# Sequence changes in an antibody Fv modeled against ParE

The site on the bacterial plasmid stabilization protein ParE posed a mixed chemical problem. Acidic side chains, which need water or polar partners, lay beside hydrophobic ones on adjoining strands and helices, and an antibody had to accommodate both kinds. All structures and effects of sequence changes described here were computed, not measured.

Target sequence: MAYSIEYTDSAIEDIAYFTKYERGLIVTAIETQLTHEPLREVRNRKPMEPNALARWEVRVGKYRIFYDVEVSDRVVLVKAVGWKEHHRLYIRGKEYIL

Starting Fv: VH: EVQLVESGPALVKPTQTLTLTCSFSGFSLSTSRYGVSWIRQPPGKALEWLALIGVYDGSDYITYSSSLKTRLTISKDTSKSQVVLTMTNMDPVDTATYYCARAQGVRSDVYLKFDLWGRGTLVTVSS VL: QPVLTQPPSASGTPGQRVTISCSGSSSNIADLLVSWYQQVPGTAPKLLIYGDFLRRSGVPDRFSGSKSATSASLAISGLQSEDEADYYCAARVSKSSLRWVFGGGTKLTVL

The two are predicted to dock like this:
Amino acid sequence: MAYSIEYTDSAIEDIAYFTKYERGLIVTAIETQLTHEPLREVRNRKPMEPNALARWEVRVGKYRIFYDVEVSDRVVLVKAVGWKEHHRLYIRGKEYIL
Amino acid sequence: EVQLVESGPALVKPTQTLTLTCSFSGFSLSTSRYGVSWIRQPPGKALEWLALIGVYDGSDYITYSSSLKTRLTISKDTSKSQVVLTMTNMDPVDTATYYCARAQGVRSDVYLKFDLWGRGTLVTVSS
Amino acid sequence: QPVLTQPPSASGTPGQRVTISCSGSSSNIADLLVSWYQQVPGTAPKLLIYGDFLRRSGVPDRFSGSKSATSASLAISGLQSEDEADYYCAARVSKSSLRWVFGGGTKLTVL
């Protein structure tokens, strides 16, 4: 059963930081990975310990997509998007400490 | 299935109050995720945003076009899945197709888009 | 009077790329998230693009959105006769505002 994908203002700004090419890759990956079974834990998709970004993370190459799921409305809410480099998380070019 | 349908009079005389109802299905206004907005379009002219109603922190959250706010009142009946717009002191320049549309945002009073629109209802203001 | 300014018309031939601009009259469009709507004559508007560049599900990828410091743009590549319509941008009046404004609309003619 398909979920709809929604974005916070902040997540849209995070995605806009990337090049046009990278934005296409990221949005396609979000749709491919999260439209179906966004709450199914697998190697690249896991629940997160309590933090200020989101309850779930999906990893796509270097990219990290942080999202919540509203099961009753069947909505995936993308709340932040960043990347990992040398084991550090960056959002809009600044290191973010979970 | 998600739908919005506008209803109201097709003809209104100048100075009368217009009452329009937006009946919707497939979503709820009990949370901050969705709101309902009214937008109008005079024949052959541009879209004009009128009003929006939604929910923030359990309370109705209402905003109006600054130029028309003294003439507009928007309300909702969540149990009937309806939103009502009233517009006082109608004038021939208010002749337009009136649309209701679903506003969509996430856990906030910040709506990003109008993702679903009704078919619209033409209201003619003439003596 | 709209805060968002669009050219009143645009045209192209089938297969061409057309760009429709949307600029703020006295505000910095760069701080606003813009959405784009298509209206085929006689029908209600339909959402195409939101968040400056995000396509609504089901919208062909030949429609794309972008934004610079001074304007937002809707681009239509591979123009088709069915793209003949009116196009509107919309945004909140300011980043903190709850009020909305539509651009004046652009009538796109496919020659």
């Amino acid at each position: 059963m398909a979920y709809s994908i929604e974005y916070t203002d902040s997540a849209i700004e995070d995605i806009a930081y990337f090049t046009k090419y990278e934005r296409g890759l990221i949005v396609t990956a979000i749709e491919t990975q999260l439209t179906h079974e966004p709450l199914r834990e697998v190697r690249n998709r896991k629940p997160m310990e309590p933090n200020a970004l989101a309850r779930w993370e999906v990893r796509v190459g270097k990219y990290r997509i942080f999202y919540d799921v509203e099961v009753s409305d069947r909505v995936v809410l993308v709340k932040a998007v960043g990347w990992k480099e040398h084991h550090r998380l960056y959002i809009r070019g600044k290191e973010y400490i979970l | 299935e998600v739908q919005l349908v506008e209803s109201g009079p097709a003809l209104v005389k100048p100075t009368q109050t217009l009452t329009l109802t937006c009946s919707f299905s497939g979503f709820s206004l009990s949370t901050s995720r969705y709101g309902v907005s009214w937008i109008r379009q005079p024949p052959g002219k541009a879209l004009e945003w009128l009003a929006l109603i939604g929910v923030y922190d359990g309370s109705d959250y209402i905003t109006y076009s600054s130029s028309l706010k003294t003439r507009l009142t928007i309300s909702k009946d969540t149990s009937k899945s309806q939103v009502v717009l009233t517009m006082t002191n109608m004038d021939p320049v208010d002749t337009a197709t009136y649309y209701c549309a679903r506003a969509q945002g996430v856990r906030s009073d910040v709506y990003l888009k109008f993702d679903l629109w009704g078919r619209g209802t033409l209201v003619t203001v003439s003596s | 009077q709209p805060v968002l300014t669009q050219p009143p018309s645009a045209s192209g031939t089938p297969g061409q790329r057309v760009t429709i601009s949307c600029s703020g009259s006295s505000s910095n469009i760069a701080d606003l998230l813009v959405s784009w709507y298509q209206q085929v004559p006689g029908t209600a508007p339909k959402l195409l693009i939101y968040g400056d560049f995000l396509r609504r599900s089901g919208v062909p990828d030949r429609f794309s959105g972008s934004k610079s410091a001074t304007s937002a743009s809707l681009a239509i590549s591979g123009l088709q006769s069915e793209d003949e319509a009116d196009y509107y941008c919309a945004a909140r009046v300011s980043k903190s505002s709850l009020r909305w404004v539509f651009g004046g609309g652009t009538k796109l003619t496919v020659l």

HC and LC denote the antibody's heavy and light chains, and residues without a prefix belong to the target. Numbering is sequential along each chain.

In the starting model, LC L33, LC Y50, LC F53 and LC L54 covered a largely hydrophobic patch comprising Y7, I12, I15, A16 and V27. Salt bridges joined LC R92 to D9, LC K95 to E13, HC K113 to E6, and HC R33 to E70 and D73. HC Q104 hydrogen-bonded to E6, and HC V106 rested against L77.

Each round compared one change with the reference, the best design up to that point, beginning with the starting Fv. Changes were carried forward only where stated.

## Round 1. LC L54F

In the LC L54F variant, the predicted hold on the target was much weaker. The CDR-L2 leucine had nestled against Y7, I12 and V27. Phenylalanine still met Y7 and I12 but exchanged V27 for I15, while HC L112 gained contact with D9. Since both side chains are hydrophobic, the loss suggested that a broad, rigid ring fitted this patch less well than a branched aliphatic group.

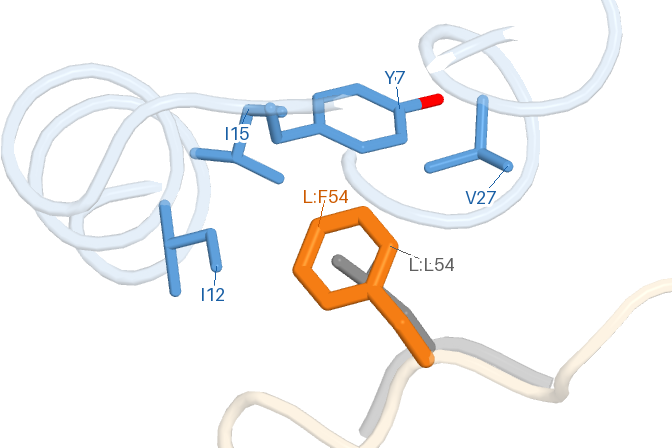
LC L54F with Y7, I12, I15 and V27; in close-ups, the old side chain is gray, the new one orange and the target residues blue. Here and below, any dashes link polar atoms that lie close in one sampled model; the text follows the consensus of the predictions, so the two can differ.

## Round 2. LC G51Q

For LC G51Q, the predicted outcome was a large loss of affinity. This CDR-L2 glycine had only grazed I12. Glutamine lay against I12 and hydrogen-bonded to the Y7 backbone, and HC R107 reached E70. However, LC L33 lost D9 and I12, and LC Y50 lost Y7. The added side chain probably acted as a wedge, lifting its neighbors off the target.

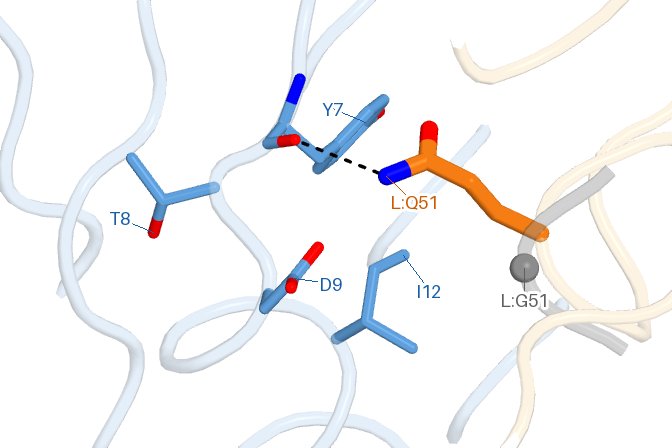
LC G51Q with Y7, T8, D9 and I12.

## Round 3. LC L54W

When LC L54W was modeled, the complex was greatly destabilized. No reliable binding arrangement emerged, so the tryptophan's contacts could not be assigned. Its fused rings were plausibly too bulky for the space that leucine filled among Y7, I12 and V27.

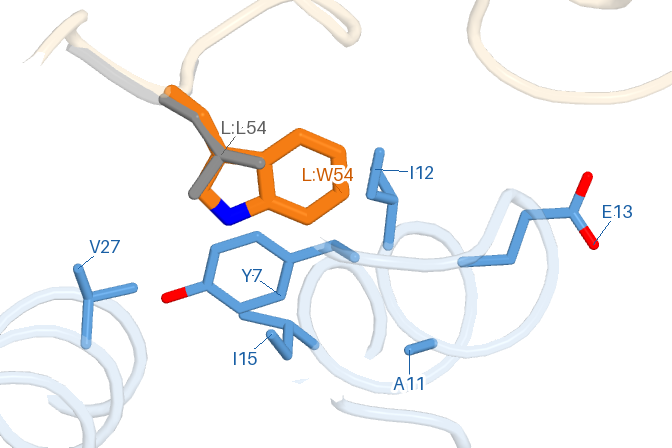
LC L54W laid onto the earlier design's pose, with Y7, A11, I12, E13, I15 and V27.

## Round 4. LC G51L

The sequence containing LC G51L was predicted to bind far more loosely. The position of the Fv on the target became uncertain, leaving no dependable contacts to interpret. Leucine should be chemically compatible with nearby I12, so its failure alongside polar glutamine pointed to a lack of room.

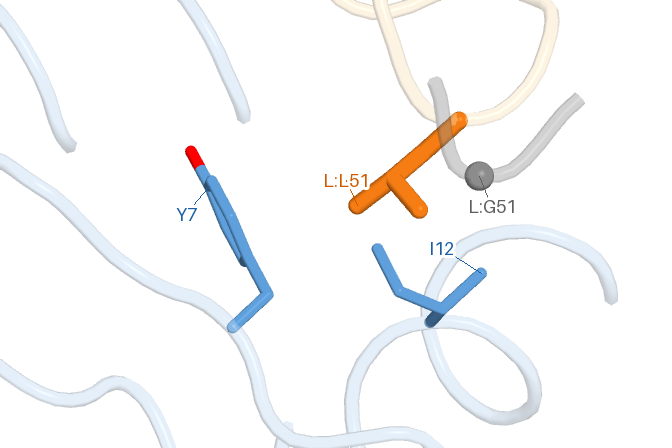
LC G51L with Y7 and I12.

## Round 5. LC Y50F

With LC Y50F, the modeled hold on the target was about the same. This framework residue leaned against Y7 as either tyrosine or phenylalanine. The ring apparently supplied the contact, and the hydroxyl contributed little. The reference kept tyrosine.

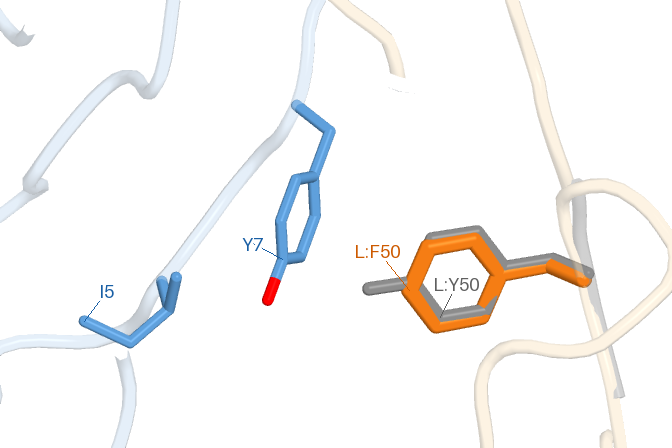
LC Y50F with I5 and Y7.

## Round 6. HC K113D

HC K113D gave a predicted loss of affinity. The CDR-H3 lysine had formed a salt bridge with E6, whereas aspartate made no lasting contact with the target. HC R33 took up a bridge to E6, but HC Q104 lost its hydrogen bond there. Placing a negative charge near this glutamate probably disturbed the polar network around it.

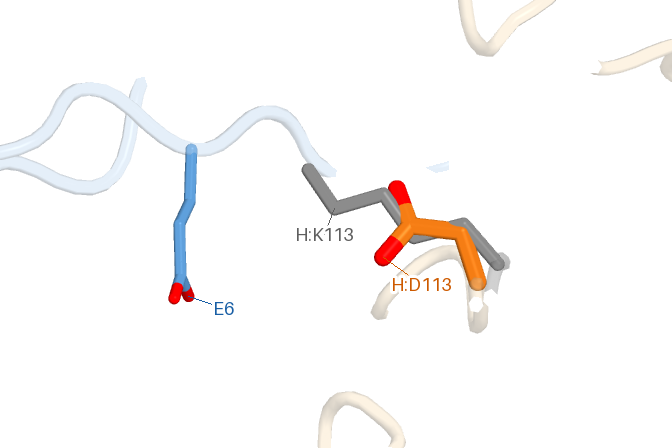
HC K113D with E6.

## Round 7. HC L112P

Modeling HC L112P stabilized the complex, and this variant became the reference. The CDR-H3 leucine had only brushed Y7, D9 and I12, and proline did not engage the target consistently. The differences lay elsewhere. HC V110 settled against E6, while HC R33 gained a hydrogen bond to S4 and traded its salt bridge with D73 for one with E6. HC K113 lost its bridge to E6, which was evidently dispensable in this setting. Proline restricts backbone rotation and may have favored a loop shape better matched to the target strand.

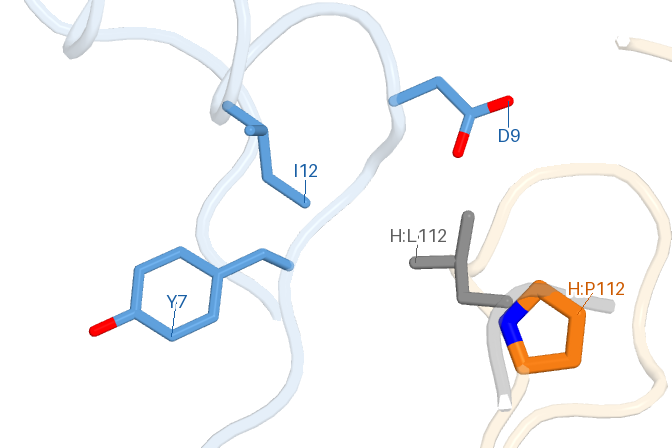
HC L112P with Y7, D9 and I12.

## Round 8. LC L33Q

The sequence carrying LC L33Q bound more loosely in the prediction. Leucine in CDR-L1 had lain across D9 and I12, but glutamine retained only I12. CDR-H3 also shifted: HC D109 and HC Y111 made backbone hydrogen bonds with D9, while HC V110 left E6 and L77. A polar amide was probably a poorer cover for I12, and the new hydrogen bonds did not compensate.

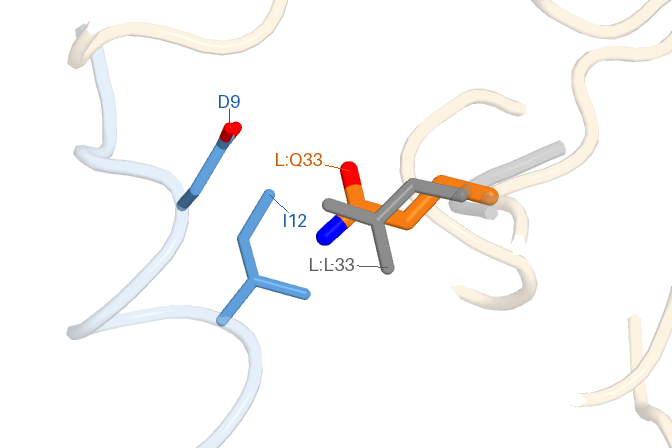
LC L33Q with D9 and I12.

## Round 9. HC Q104R

In the HC Q104R variant, predicted binding strength was essentially unchanged. The CDR-H3 glutamine had touched and hydrogen-bonded to E6. Arginine stayed against E6, formed a salt bridge with it and hydrogen-bonded to S4, while HC Y111 added a backbone hydrogen bond to D9. The cost of stripping water from a charged group may have offset these gains. Glutamine was retained.

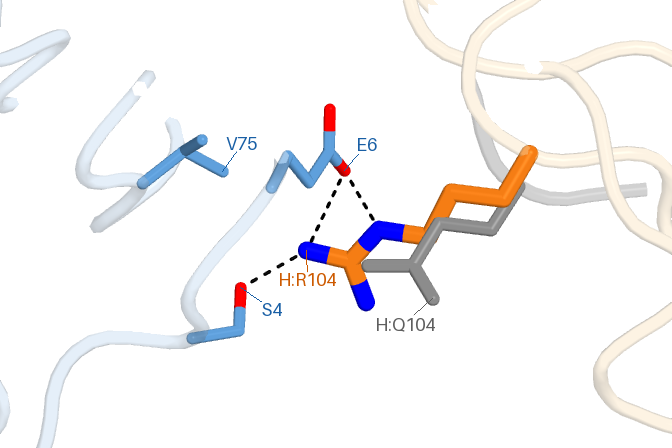
HC Q104R with S4, E6 and V75.

## Round 10. HC S108P

For HC S108P, the computed outcome was a gain of affinity, and the new reference carried both HC L112P and HC S108P. Neither serine nor proline at this CDR-H3 position made persistent contact with the target, and no contacts were gained or lost elsewhere. The contacts therefore did not explain the result, although stiffening of the loop in its bound shape was a possibility.

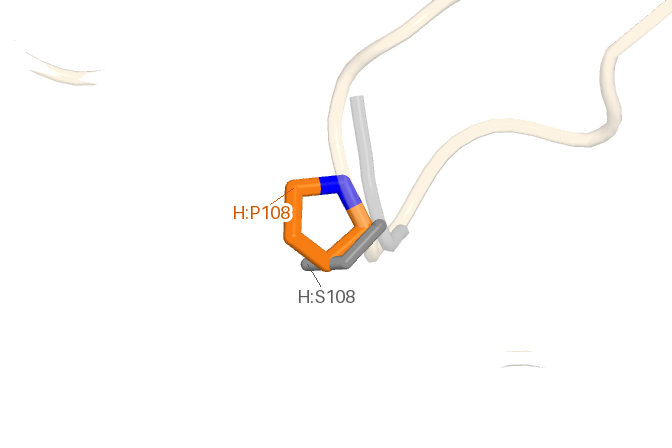
HC S108P, with no target residue close enough to be drawn.

## Round 11. LC L54Y

When LC L54Y was modeled, the complex was strongly destabilized. Leucine's fit against Y7, I12 and V27 gave way to a model with no trustworthy placement of the Fv. All the aromatic replacements tried here had now fared badly, consistent with a space too confined for a ring.

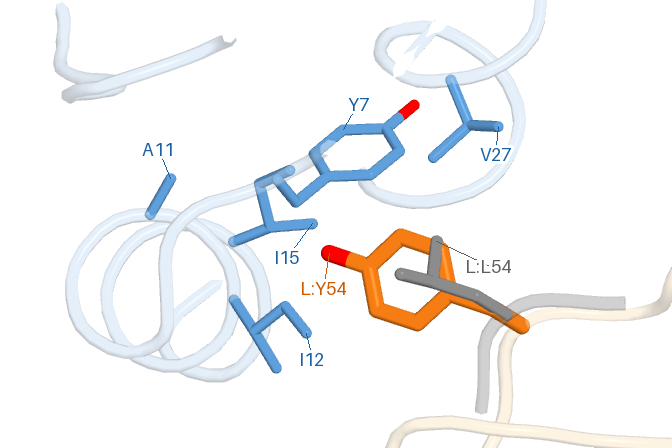
LC L54Y with Y7, A11, I12, I15 and V27.

## Round 12. HC Y111D

The sequence containing HC Y111D was expected to bind more loosely. In the reference, this CDR-H3 tyrosine rested on I12 and shared a backbone-to-backbone hydrogen bond with Y7. Aspartate lost these interactions and instead made a backbone hydrogen bond with D9, bringing like charges close together. HC D109 also bonded to the D9 backbone, and HC V110 left E6 and L77. Loss of the tyrosine's anchoring probably let the loop slip, with repulsion a possible further cost.

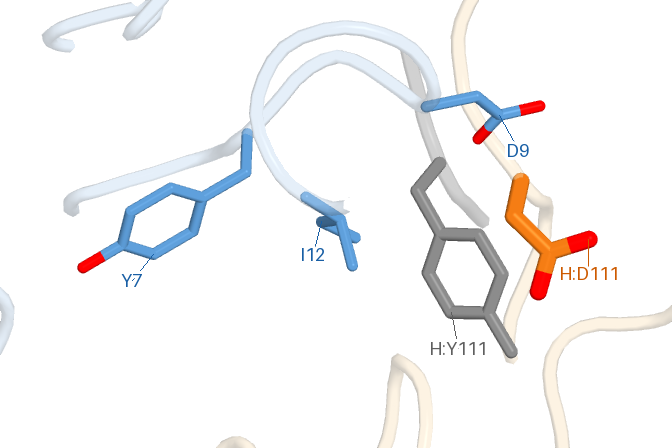
HC Y111D with Y7, D9 and I12.

## Round 13. HC Y111K

With HC Y111K, the predicted hold on the target was weaker. Lysine lay against D9 and formed a salt bridge and a backbone hydrogen bond with it, but LC R92 lost its own bridge to D9. As with aspartate, the links to Y7 and I12 disappeared, HC V110 left E6 and L77, and HC D109 bonded to the D9 backbone. Since either charge gave a loss, the missing tyrosine ring was the likelier common cause.

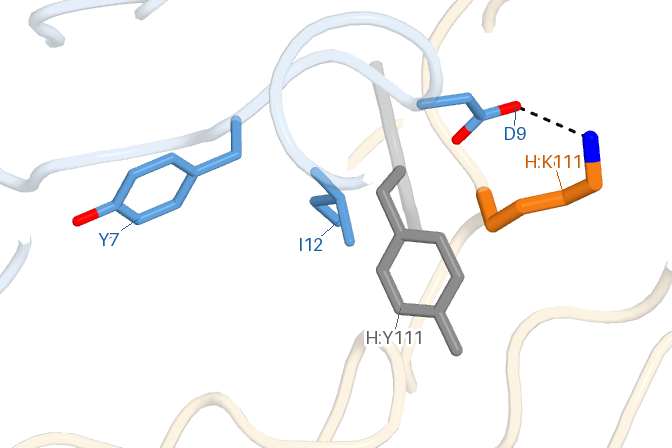
HC Y111K with Y7, D9 and I12.

## Round 14. LC R92K

The predicted outcome of LC R92K was a loss of affinity. Lysine preserved the salt bridge from CDR-L3 to D9, but HC R107 lost its bridge to E70, and HC D109 gained a backbone hydrogen bond with D9. Positive charge alone thus seemed insufficient. Arginine's longer reach and planar guanidinium group may have held D9 in a geometry better suited to the rest of the interface.

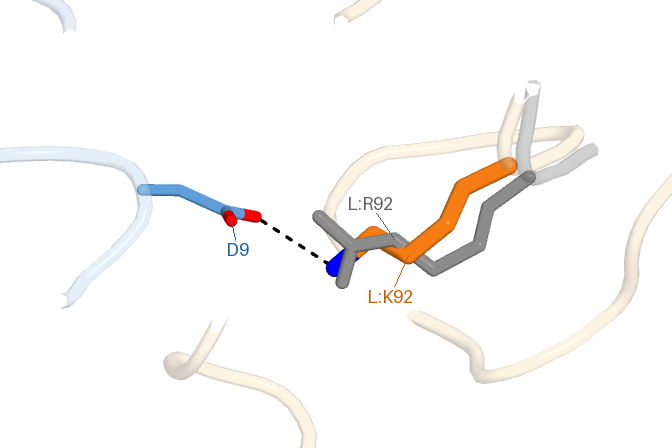
LC R92K with D9.

## Round 15. HC G105K

Modeling HC G105K left the stability of the complex largely unaffected. The CDR-H3 glycine had no regular target partner, whereas lysine lay along E6 and formed a salt bridge with E70. HC K113 regained its bridge to E6, and HC D109 and HC Y111 made backbone hydrogen bonds with D9. Meanwhile, HC Q104 and HC V110 lost their contacts with E6. Gains and losses apparently canceled, and glycine was kept.

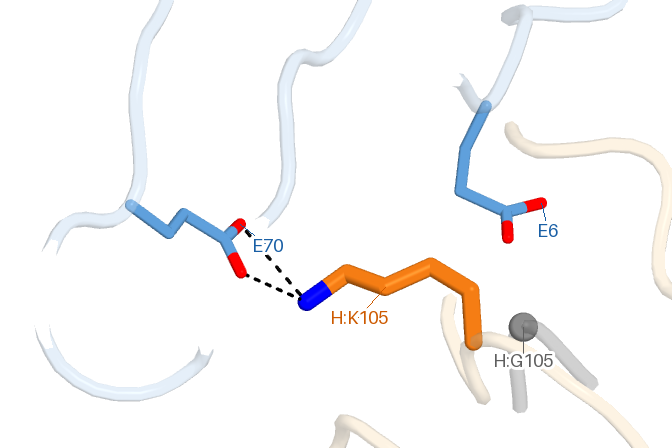
HC G105K with E6 and E70.

## Round 16. LC R92T

The sequence carrying LC R92T was predicted to bind less tightly. Short, neutral threonine lost the salt bridge to D9 and found no other partner. HC D109 and HC Y111 made backbone hydrogen bonds with D9, while HC Y111 lost its bond to Y7 and HC V110 left E6 and L77. Together with the lysine result, this suggested that arginine's particular grip on D9 helped keep CDR-H3 in place.

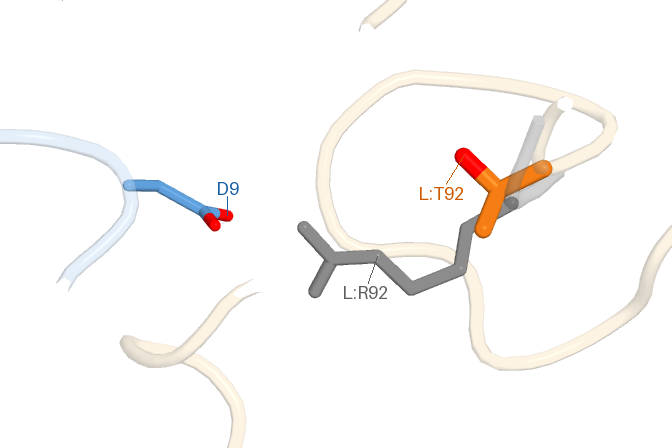
LC R92T with D9.

## Round 17. LC G51F

In the LC G51F variant, the computed hold on the target was much weaker. Phenylalanine pressed against Y7 and I12, where glycine had scarcely reached I12, but HC Q104 and HC V110 lost their contacts with E6. As with the other replacements here, added bulk probably kept the Fv from seating properly.

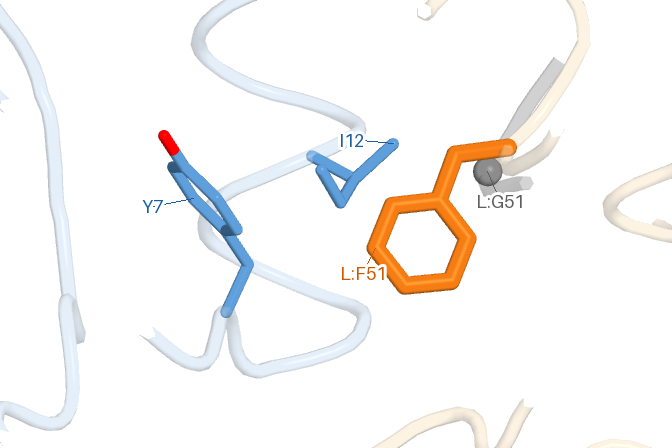
LC G51F with Y7 and I12.

## The resulting design

The best design was the reference established in round 10, containing HC L112P and HC S108P. It was predicted to bind much more strongly than the starting Fv, and its interface was modeled with confidence.

Final Fv: VH: EVQLVESGPALVKPTQTLTLTCSFSGFSLSTSRYGVSWIRQPPGKALEWLALIGVYDGSDYITYSSSLKTRLTISKDTSKSQVVLTMTNMDPVDTATYYCARAQGVRPDVYPKFDLWGRGTLVTVSS VL: QPVLTQPPSASGTPGQRVTISCSGSSSNIADLLVSWYQQVPGTAPKLLIYGDFLRRSGVPDRFSGSKSATSASLAISGLQSEDEADYYCAARVSKSSLRWVFGGGTKLTVL

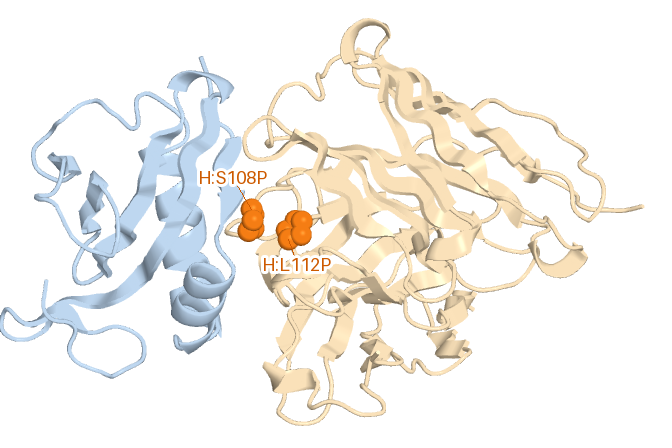
The whole final complex, with the target pale blue, the binder pale orange and the side chains that differ from the start shown as orange spheres.

## What the predictions favored

The hydrophobic patch favored a close fit over added bulk. It was served by a leucine against Y7, I12 and V27 (LC L54), another across D9 and I12 (LC L33), and a glycine that left room beside I12 (LC G51). HC Y111 supplied a ring against I12 and a backbone hydrogen bond to Y7. LC F53, which was never varied, covered I12, I15, A16 and R23.

Among the acidic residues, D9 favored arginine at LC R92, while E6 was served about equally by glutamine or arginine at HC Q104. The final model also used, without testing alternatives, HC R107 against E70, HC V110 against E6 and L77, and HC R33 against S4, D73 and V75. The only improvements came from prolines in CDR-H3 that made no sustained target contact, possibly by shaping the loop.

The predictions argued against aromatic rings at LC L54, added bulk at LC G51, a polar amide at LC L33, either charge at HC Y111, shorter residues at LC R92 and an acid at HC K113. New salt bridges or hydrogen bonds from a substituted residue brought no predicted benefit on this target, often because existing contacts were displaced.